A binder to this site on the VPS9 domain of human ankyrin repeat domain-containing protein 27 faces a mixed surface, where leucine, alanine and tyrosine side chains lie among acidic residues and lysines. The chemical problem is to cover the nonpolar groups without stripping water from the charges and leaving them unpaired.

Target sequence: ASEDAAFNKITRSLQDLQQKDIGVKPEFSFNIPRAKRELAQLNKCTSPQQKLVCLRKVVQLITQSPSQRVNLETMCADDLLSVLLYLLVKTEIPNWMANLSYIKNFRFSSLAKDELGYCLTSFEAAIEYIRQGSLSAKP

Starting minibinder, 67 residues: GRPILFEVIIRFRVLPGDRALELARVFAAVFRRHGWAVRVERRPDADADAADGDASTIILTLRPYAN

Structure prediction before any mutation:
């Protein structure tokens, strides 16, 4: 609860963030509205597995380029990270920390080196980066 | 989901300020917390005859096994 309030305070302070400020390339910008709509469904998911599938779908939408697909076994993903940071700031989800805790508690014994685990961990890393204040324009 | 059998390579280009280095550090720490073996390298400009640019590249190699 208090962790979510602290996170939301940071993301509210970043509502003027532009895609160019974090290096989002135009080809990934095309898919951002779809990815945002999918991410907005997170709180409608009623199980940890459904939430994991939701997060994977967001990543899939970001990485679906007309000209390329990303192979998770050998992945170059700097553009993915820029879009994740943008989405986390711009998509109003008041309970990210609760969602992470809920999913992680379910997958503790099965969190492995698979696509779902990578997607979840990538979101967690992006959230931690934001929590540290690293996107703040104010010193 | 699909298992990751070998490794994942993530490249960070220089971002405004020093954001790429800080992002890479956070990524490495979180993935290490989840049991991934993570190596971090910083590579100077590798190809001067391509699209130019004096970009630094930070490379994370994420292996799914921690021995």
């Amino acid at each position: 609860a208090s962790e979510d309030a602290a996170f939301n305070k940071i993301t509210r302070s970043l509502q003027d963030l532009q895609q160019k400020d974090i290096g989002v390339k135009p080809e990934f910008s095309f898919n951002i509205p779809r990815a945002k709509r999918e991410l907005a469904q997170l709180n409608k998911c009623t199980s940890p597995q459904q939430k994991l599938v939701c997060l994977r779908k967001v990543v899939q939408l970001i990485t679906q380029s007309p000209s390329q697909r990303v192979n998770l076994e050998t992945m170059c993903a700097d553009d993915l990270l820029s879009v994740l940071l943008y989405l986390l700031v711009k998509t109003e989800i008041p309970n990210w920390m609760a969602n992470l805790s809920y999913i992680k508690n379910f997958r503790f014994s099965s969190l492995a080196k698979d696509e779902l685990g990578y997607c979840l961990t990538s979101f967690e890393a992006a959230i931690e980066y934001i929590r540290q204040g690293s996107l703040s324009a104010k010193p | 989901g699909r298992p990751i059998l070998f490794e994942v390579i993530i490249r960070f280009r220089v971002l405004p300020g020093d954001r790429a280095l800080e992002l890479a550090r956070v990524f490495a720490a979180v993935f290490r917390r989840h049991g991934w073996a993570v190596r971090v390298e910083r590579r100077p400009d590798a190809d001067a005859d391509a699209a130019d640019g004096d970009a630094s590249t930070i490379i994370l190699t994420l292996r799914p096994y921690a021995n």

All structures and binding effects described here were computed, not measured in a laboratory. The starting binder laid its first strand beside target M75 and its helix across target L81 and the helix running from Y118 to Y129. Each trial modified the current lead, initially this design.

## Trial 1: four scattered positions

Four replacements, G to Q at position 1, V to P at 8, R to N at 19 and H to R at 34, were together predicted to leave binding about unchanged. In the binder's strand, P8 kept target Y118 but lost M75. In its helix, N19 traded packing for a hydrogen bond to target Y129, while R34 formed a salt bridge with E124 but approached the positive K104. Gains and losses may have cancelled, and none of the replacements was kept.

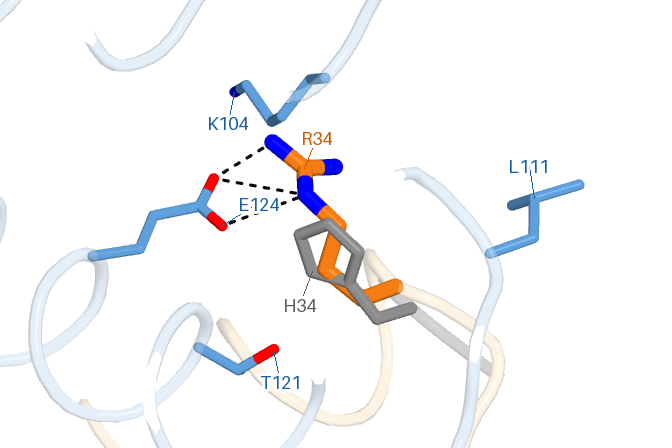
H to R at position 34, with the old side chain gray, the new one orange and target K104, L111, T121 and E124 blue. These views use one predicted model apiece and draw its polar contacts as dashes; the description keeps to bonds found in a majority of the models.

## Trial 2: position 13

Replacing R with H at position 13, in the first strand, was predicted to impair binding. Arginine had no steady partner, whereas histidine rested against target D78 and made a backbone hydrogen bond to it. Neighboring binder F12 lost target L81, but these mixed changes did not clearly explain the result. Arginine stayed.

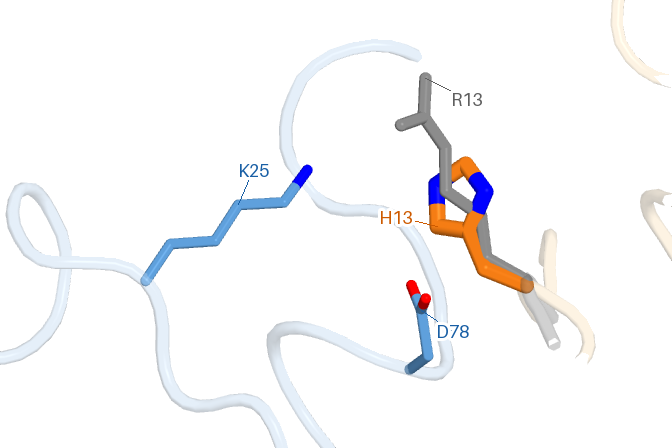
R to H at position 13, near target K25 and D78.

## Trial 3: position 9

I to W at position 9 was predicted to destabilize the complex and was dropped. The strand lost its backbone hydrogen bond to target M75, and tryptophan only grazed A77. Binder F27 and F31 also lost target S122, suggesting that the bulky ring disturbed the fit beyond the strand.

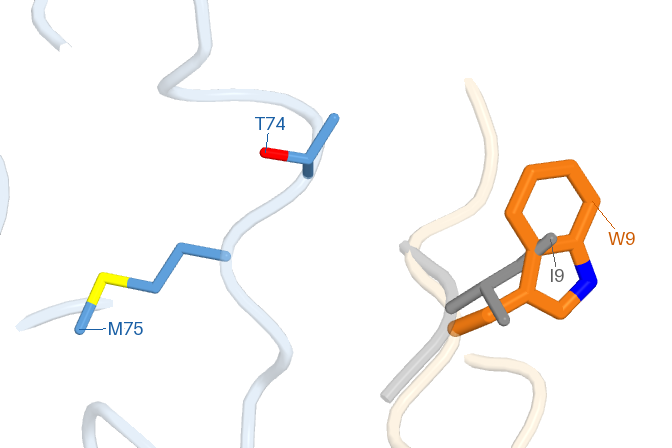
I to W at position 9, beside target T74 and M75.

## Trial 4: position 3

P to R at position 3, in the opening loop, was predicted to make little difference. Proline had only brushed target K113 and D114, and arginine found no lasting partner. The binder shifted, bringing its R2 against target S110 but also near the like-charged R107. The current lead stood.

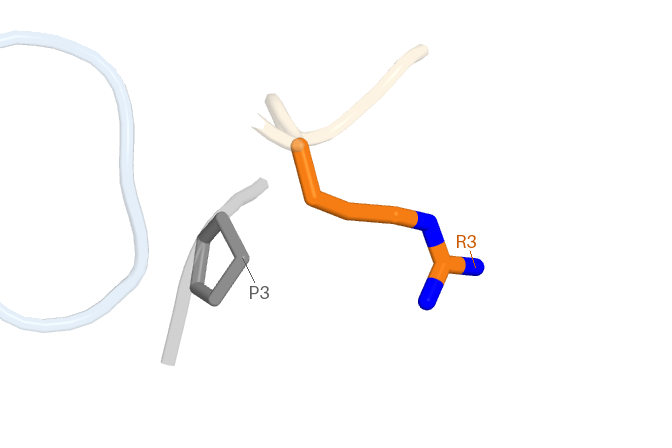
P to R at position 3, with the old binder laid onto the new pose and no target residue close enough to draw.

## Trial 5: position 64

P to S at position 64, in the third strand, was predicted to stabilize the complex greatly, and this variant became the current lead. Both residues lay against target K113, but a hydrogen bond from the binder's backbone gave way to one between serine and the target's backbone. Binder F6 also settled against target M75, D114 and E115. Either the new hydroxyl or release from proline's rigid ring could have been responsible.

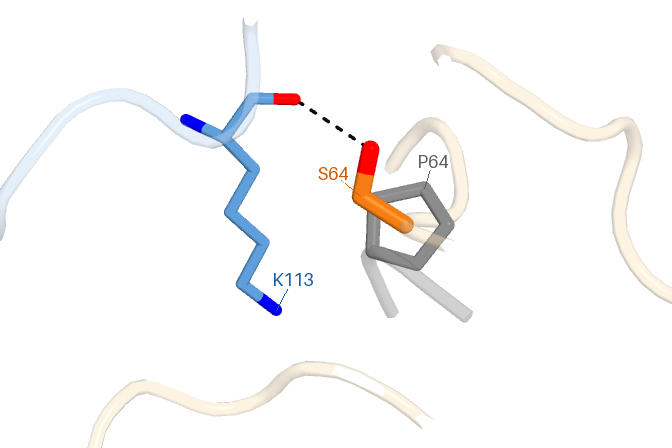
P to S at position 64, beside target K113.

## Trial 6: position 34

Tried alone, H to R at position 34 was predicted to leave stability much the same and was not kept. Histidine had touched target L111 and hydrogen-bonded to E124. Arginine reached F108 and T121 and formed a salt bridge with E124, but sat near K104, while binder R33 lost its own bridge to E124. The helix seemingly just exchanged one ion pair for another.

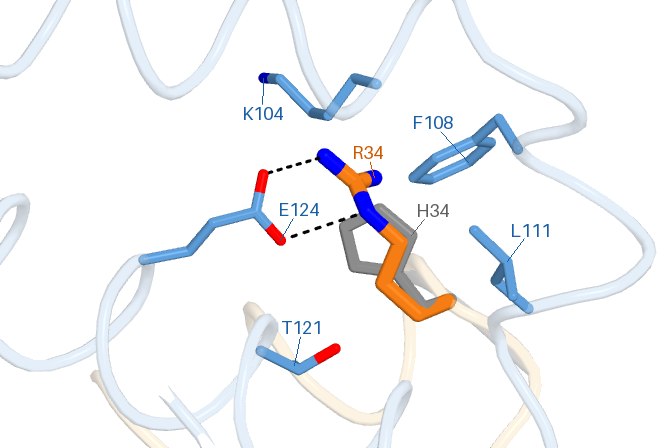
H to R at position 34, among target K104, F108, L111, T121 and E124.

## Trial 7: position 27

Replacing F with I at helix position 27 was predicted to impair binding. Phenylalanine had spanned target L81, S122, A125 and A126, of which isoleucine reached only L81. The shorter, branched side chain probably could not fill this space, despite being nonpolar, and it was discarded.

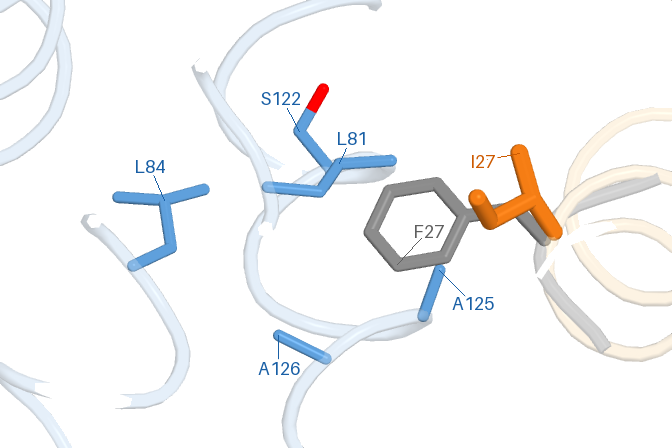
F to I at position 27, with target L81, L84, S122, A125 and A126.

## Trial 8: helix and third strand

F to Y at position 27, F to A at 31, H to D at 34 and S to A at 64 were jointly predicted to improve binding, and all entered the current lead. Binder Y27 kept a ring against target L81 and A125 and added a hydrogen bond to S122. Binder D34 paired with target K104 and hydrogen-bonded to T121, although it lay near the negative E124.

The small A31 gave up phenylalanine's packing against target Y118, T121 and S122, while A64 stayed on K113 without a hydrogen bond. The binder shifted, and its R11 paired backbones with target A77. The new polar contacts may have outweighed the lost packing, but no single replacement could be credited.

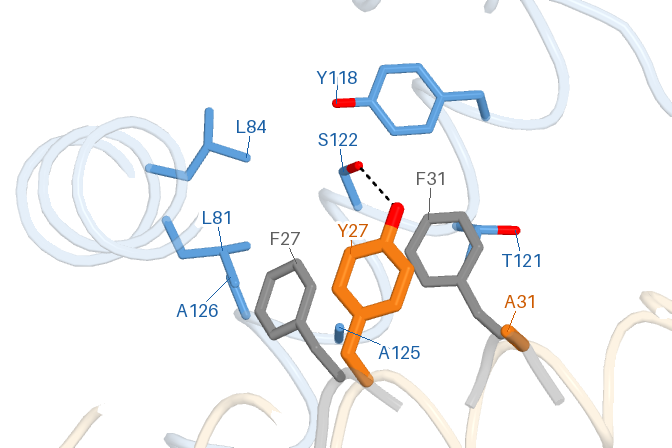
F to Y at position 27 and F to A at 31, with target residues including L81, Y118, T121 and S122.

## Trial 9: positions 13, 19, 26 and 27

R to H at position 13, R to I at 19, V to K at 26 and Y to K at 27 were predicted to destabilize the complex severely and were rejected. No reliable bound arrangement emerged, so new contacts could not be read. Binder V26 and Y27 had covered target L81, A125 and Y129, where burying two lysines would plausibly be costly, though the other replacements may have contributed.

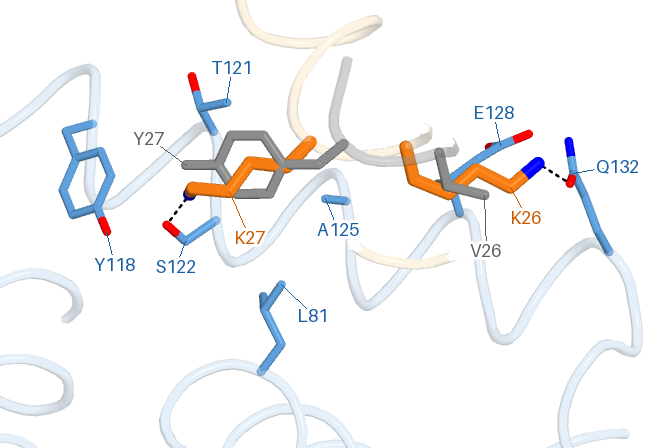
Y to K at position 27 and V to K at 26, with target residues including L81, S122, A125 and E128.

## Trial 10: position 64

A to S at position 64 was predicted to have no appreciable effect, so alanine stayed. Serine kept the packing against target K113 and restored the hydrogen bond to its backbone. Since that bond added so little, the gain in trial 5 more likely came from removing proline.

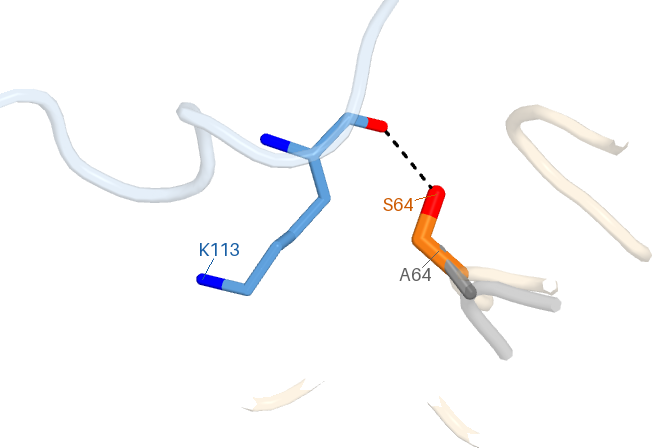
A to S at position 64, beside target K113.

## Trial 11: position 13

R to E at position 13 was predicted to leave binding about level and was not adopted. Glutamate lay against target C76 and lacked arginine's backbone hydrogen bond to D78. Tolerance of a charge reversal suggested that the positive charge here contributed little.

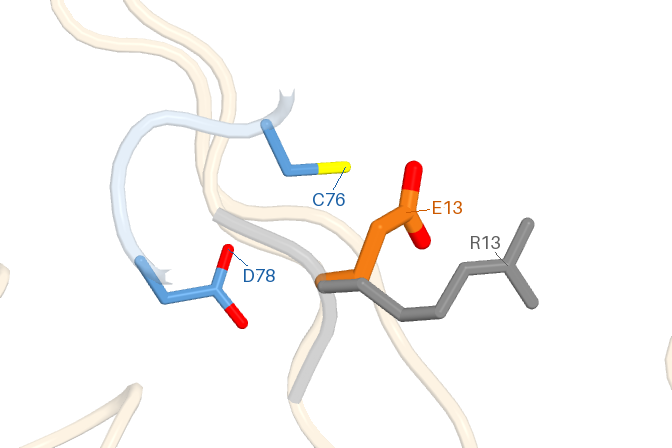
R to E at position 13, near target C76 and D78.

## Trial 12: position 18

D to S at position 18, in the loop before the helix, was predicted to improve binding slightly and was carried forward. Aspartate had made only glancing contact with target K138, and serine had no steady partner. Binder L23 gained packing against target D78. Removing a negative charge near that acidic residue may have helped, but the contacts gave no direct explanation.

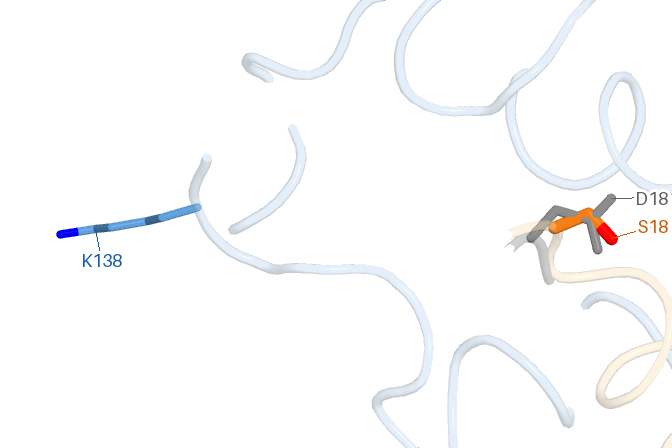
D to S at position 18, with target K138.

## Trial 13: position 64

Repeated on the current lead, A to S at position 64 was again predicted to be neutral. The hydrogen bond to the backbone of target K113 returned with no other contact changing, further evidence that the hydroxyl was dispensable. Alanine remained.

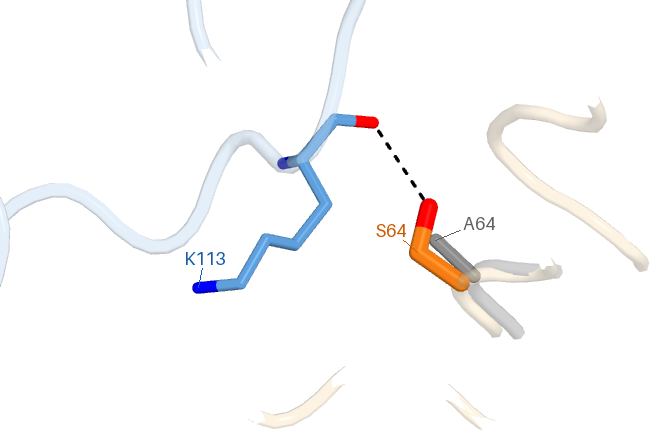
A to S at position 64, next to target K113.

## Trial 14: position 23

L to E at helix position 23 was predicted to change stability little and was not kept. Glutamate lost leucine's contact with target D78 but still lay against L81 and Y129. Its methylene groups may have supplied enough nonpolar surface while its charge remained exposed to water.

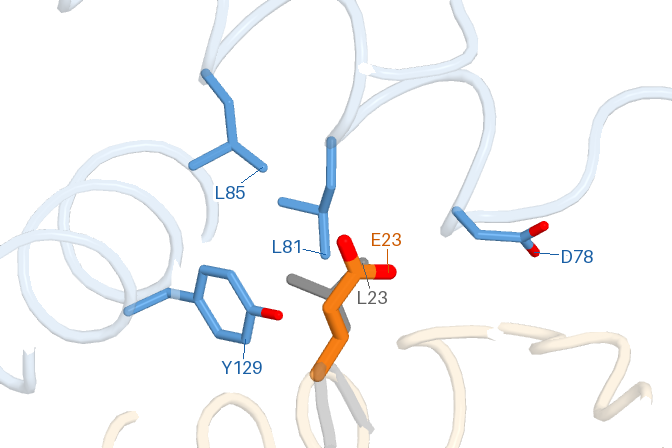
L to E at position 23, among target D78, L81, L85 and Y129.

## Trial 15: positions 11, 12, 19 and 22

Together, R to H at position 11, F to I at 12, R to W at 19 and E to Y at 22 were predicted to impair binding sharply. Binder H11 preserved the backbone pairing with target A77, but I12 held only D78, where phenylalanine had also covered A77 and L81. In the helix, W19 gained target L81, S82 and L85 at the expense of Y129. Binder Y22 scarcely reached Y129 and lacked the hydrogen bond to target S134.

Poorer strand packing and a looser hold on Y129 were both plausible causes, and the set was dropped.

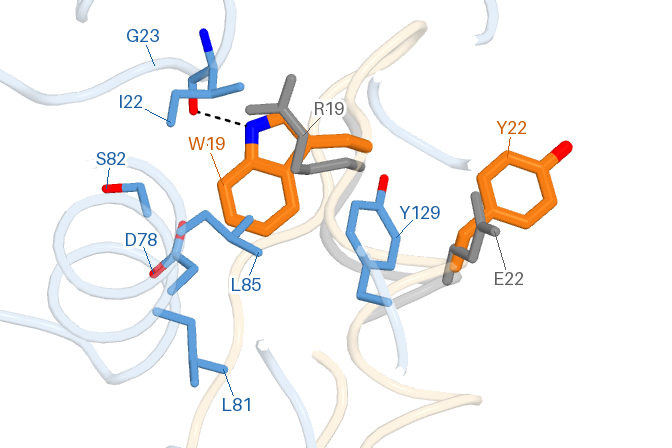
R to W at position 19 and E to Y at 22, with target residues including I22, L81, L85 and Y129.

## Trial 16: positions 6, 8, 11 and 30

F to K at position 6, V to N at 8, R to Q at 11 and V to Y at 30 were predicted to destabilize the complex greatly, and none was retained. Binder K6 formed a salt bridge with target D114, Q11 kept the backbone pairing, and Y30 hydrogen-bonded to target K104 and E124. However, position 8 lost target Y118, position 30 lost A125, and binder Y27 lost its bond to S122. The added polar contacts apparently could not make up for the disrupted fit.

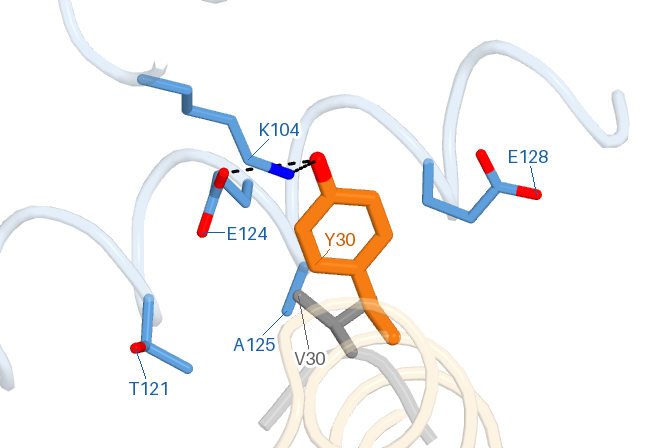
V to Y at position 30, among target K104, T121, E124, A125 and E128.

## Trial 17: position 19

R to Q at position 19, at the start of the helix, was predicted to leave binding essentially as it was. Glutamine lost arginine's packing but kept the hydrogen bonds to target Y129 and the backbone of I22, suggesting that a neutral polar group sufficed. The current lead kept arginine.

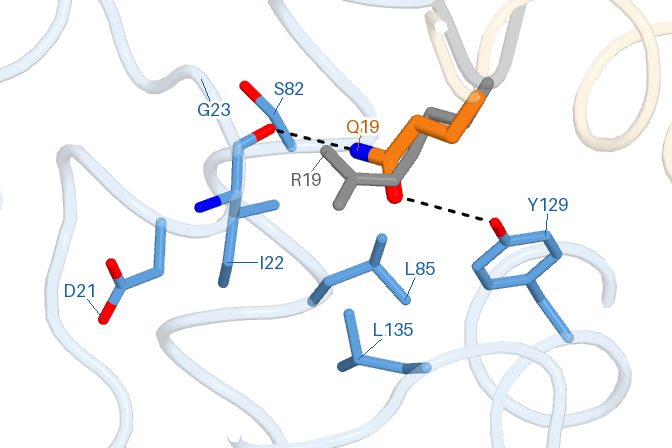
R to Q at position 19, with target residues including I22, L85 and Y129.

## Trial 18: position 36

Replacing W with D at position 36, in the loop after the helix, was predicted to impair binding. Tryptophan had covered target K113, G117 and Y118 and hydrogen-bonded to T121. Aspartate offered only a salt bridge to K113, and binder F6 lost target D114 and E115. An ion pair seemed a poor substitute for the broad indole ring, which stayed.

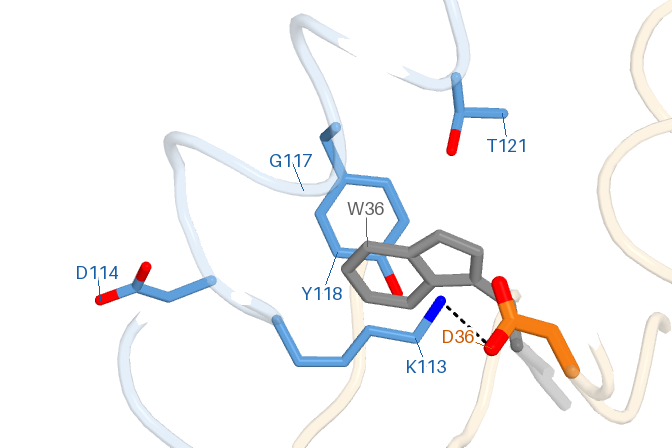
W to D at position 36, with target K113, D114, G117, Y118 and T121.

## Trial 19: position 13

R to K at position 13 was predicted neither to improve nor to impair binding noticeably and was not adopted. Lysine kept the hydrogen bond to target D78, consistent with that bond being made by the binder's backbone.

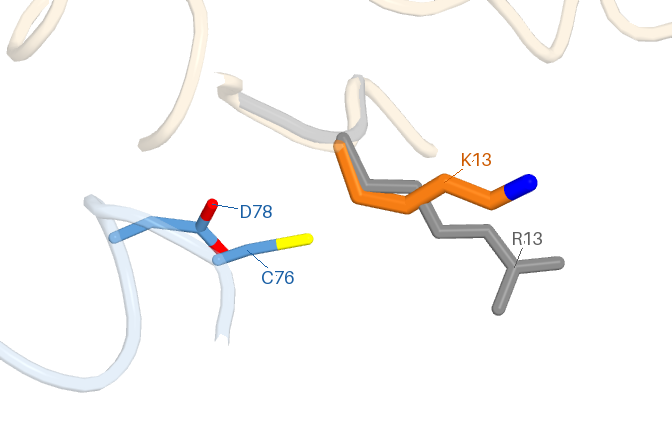
R to K at position 13, near target C76 and D78.

## The resulting design

The best design overall came from trial 12 and was predicted to bind far better than the start. It carried S18, Y27, A31, D34 and A64.

Final sequence: GRPILFEVIIRFRVLPGSRALELARVYAAVARRDGWAVRVERRPDADADAADGDASTIILTLRAYAN

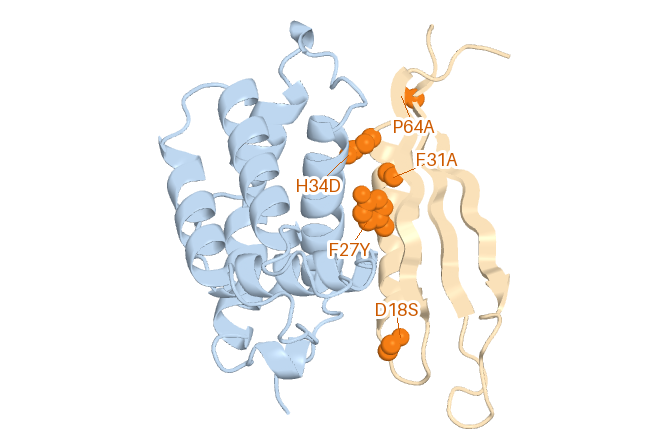
The final complex, with the target pale blue, the binder pale orange and side chains that differ from the start as orange spheres.

## What this target wants

The predictions favored a binder helix that covered target L81, A125 and Y129 with L23, V26, Y27 and V30. Position 27 preferred an aromatic ring to isoleucine, and tyrosine there could also bond to target S122. Position 23 tolerated glutamate. Just beyond the helix, a broad ring at 36 suited the surface around target G117 and Y118.

Along the first strand, the favored arrangement combined nonpolar F6, V8, I10 and F12 with backbone hydrogen bonds from positions 11 and 13 to target A77 and D78. Polar side chains fitted at the margins: arginine or glutamine at 19, glutamate at 22 near target S134, and aspartate at 34 near target K104, though the last two were never tested in isolation. Position 64 did equally well with alanine or serine.

The predictions argued against proline at 64, tryptophan at 9 and histidine at 13, although glutamate and lysine were tolerated at 13. Combinations that put charged or polar residues at 6 and 8, or lysines at 26 and 27, fared very poorly, as did the one that shrank F12 and placed aromatics at 19 and 22. Overall, the models favored preserving the nonpolar cover at these packing positions over trading it for salt bridges.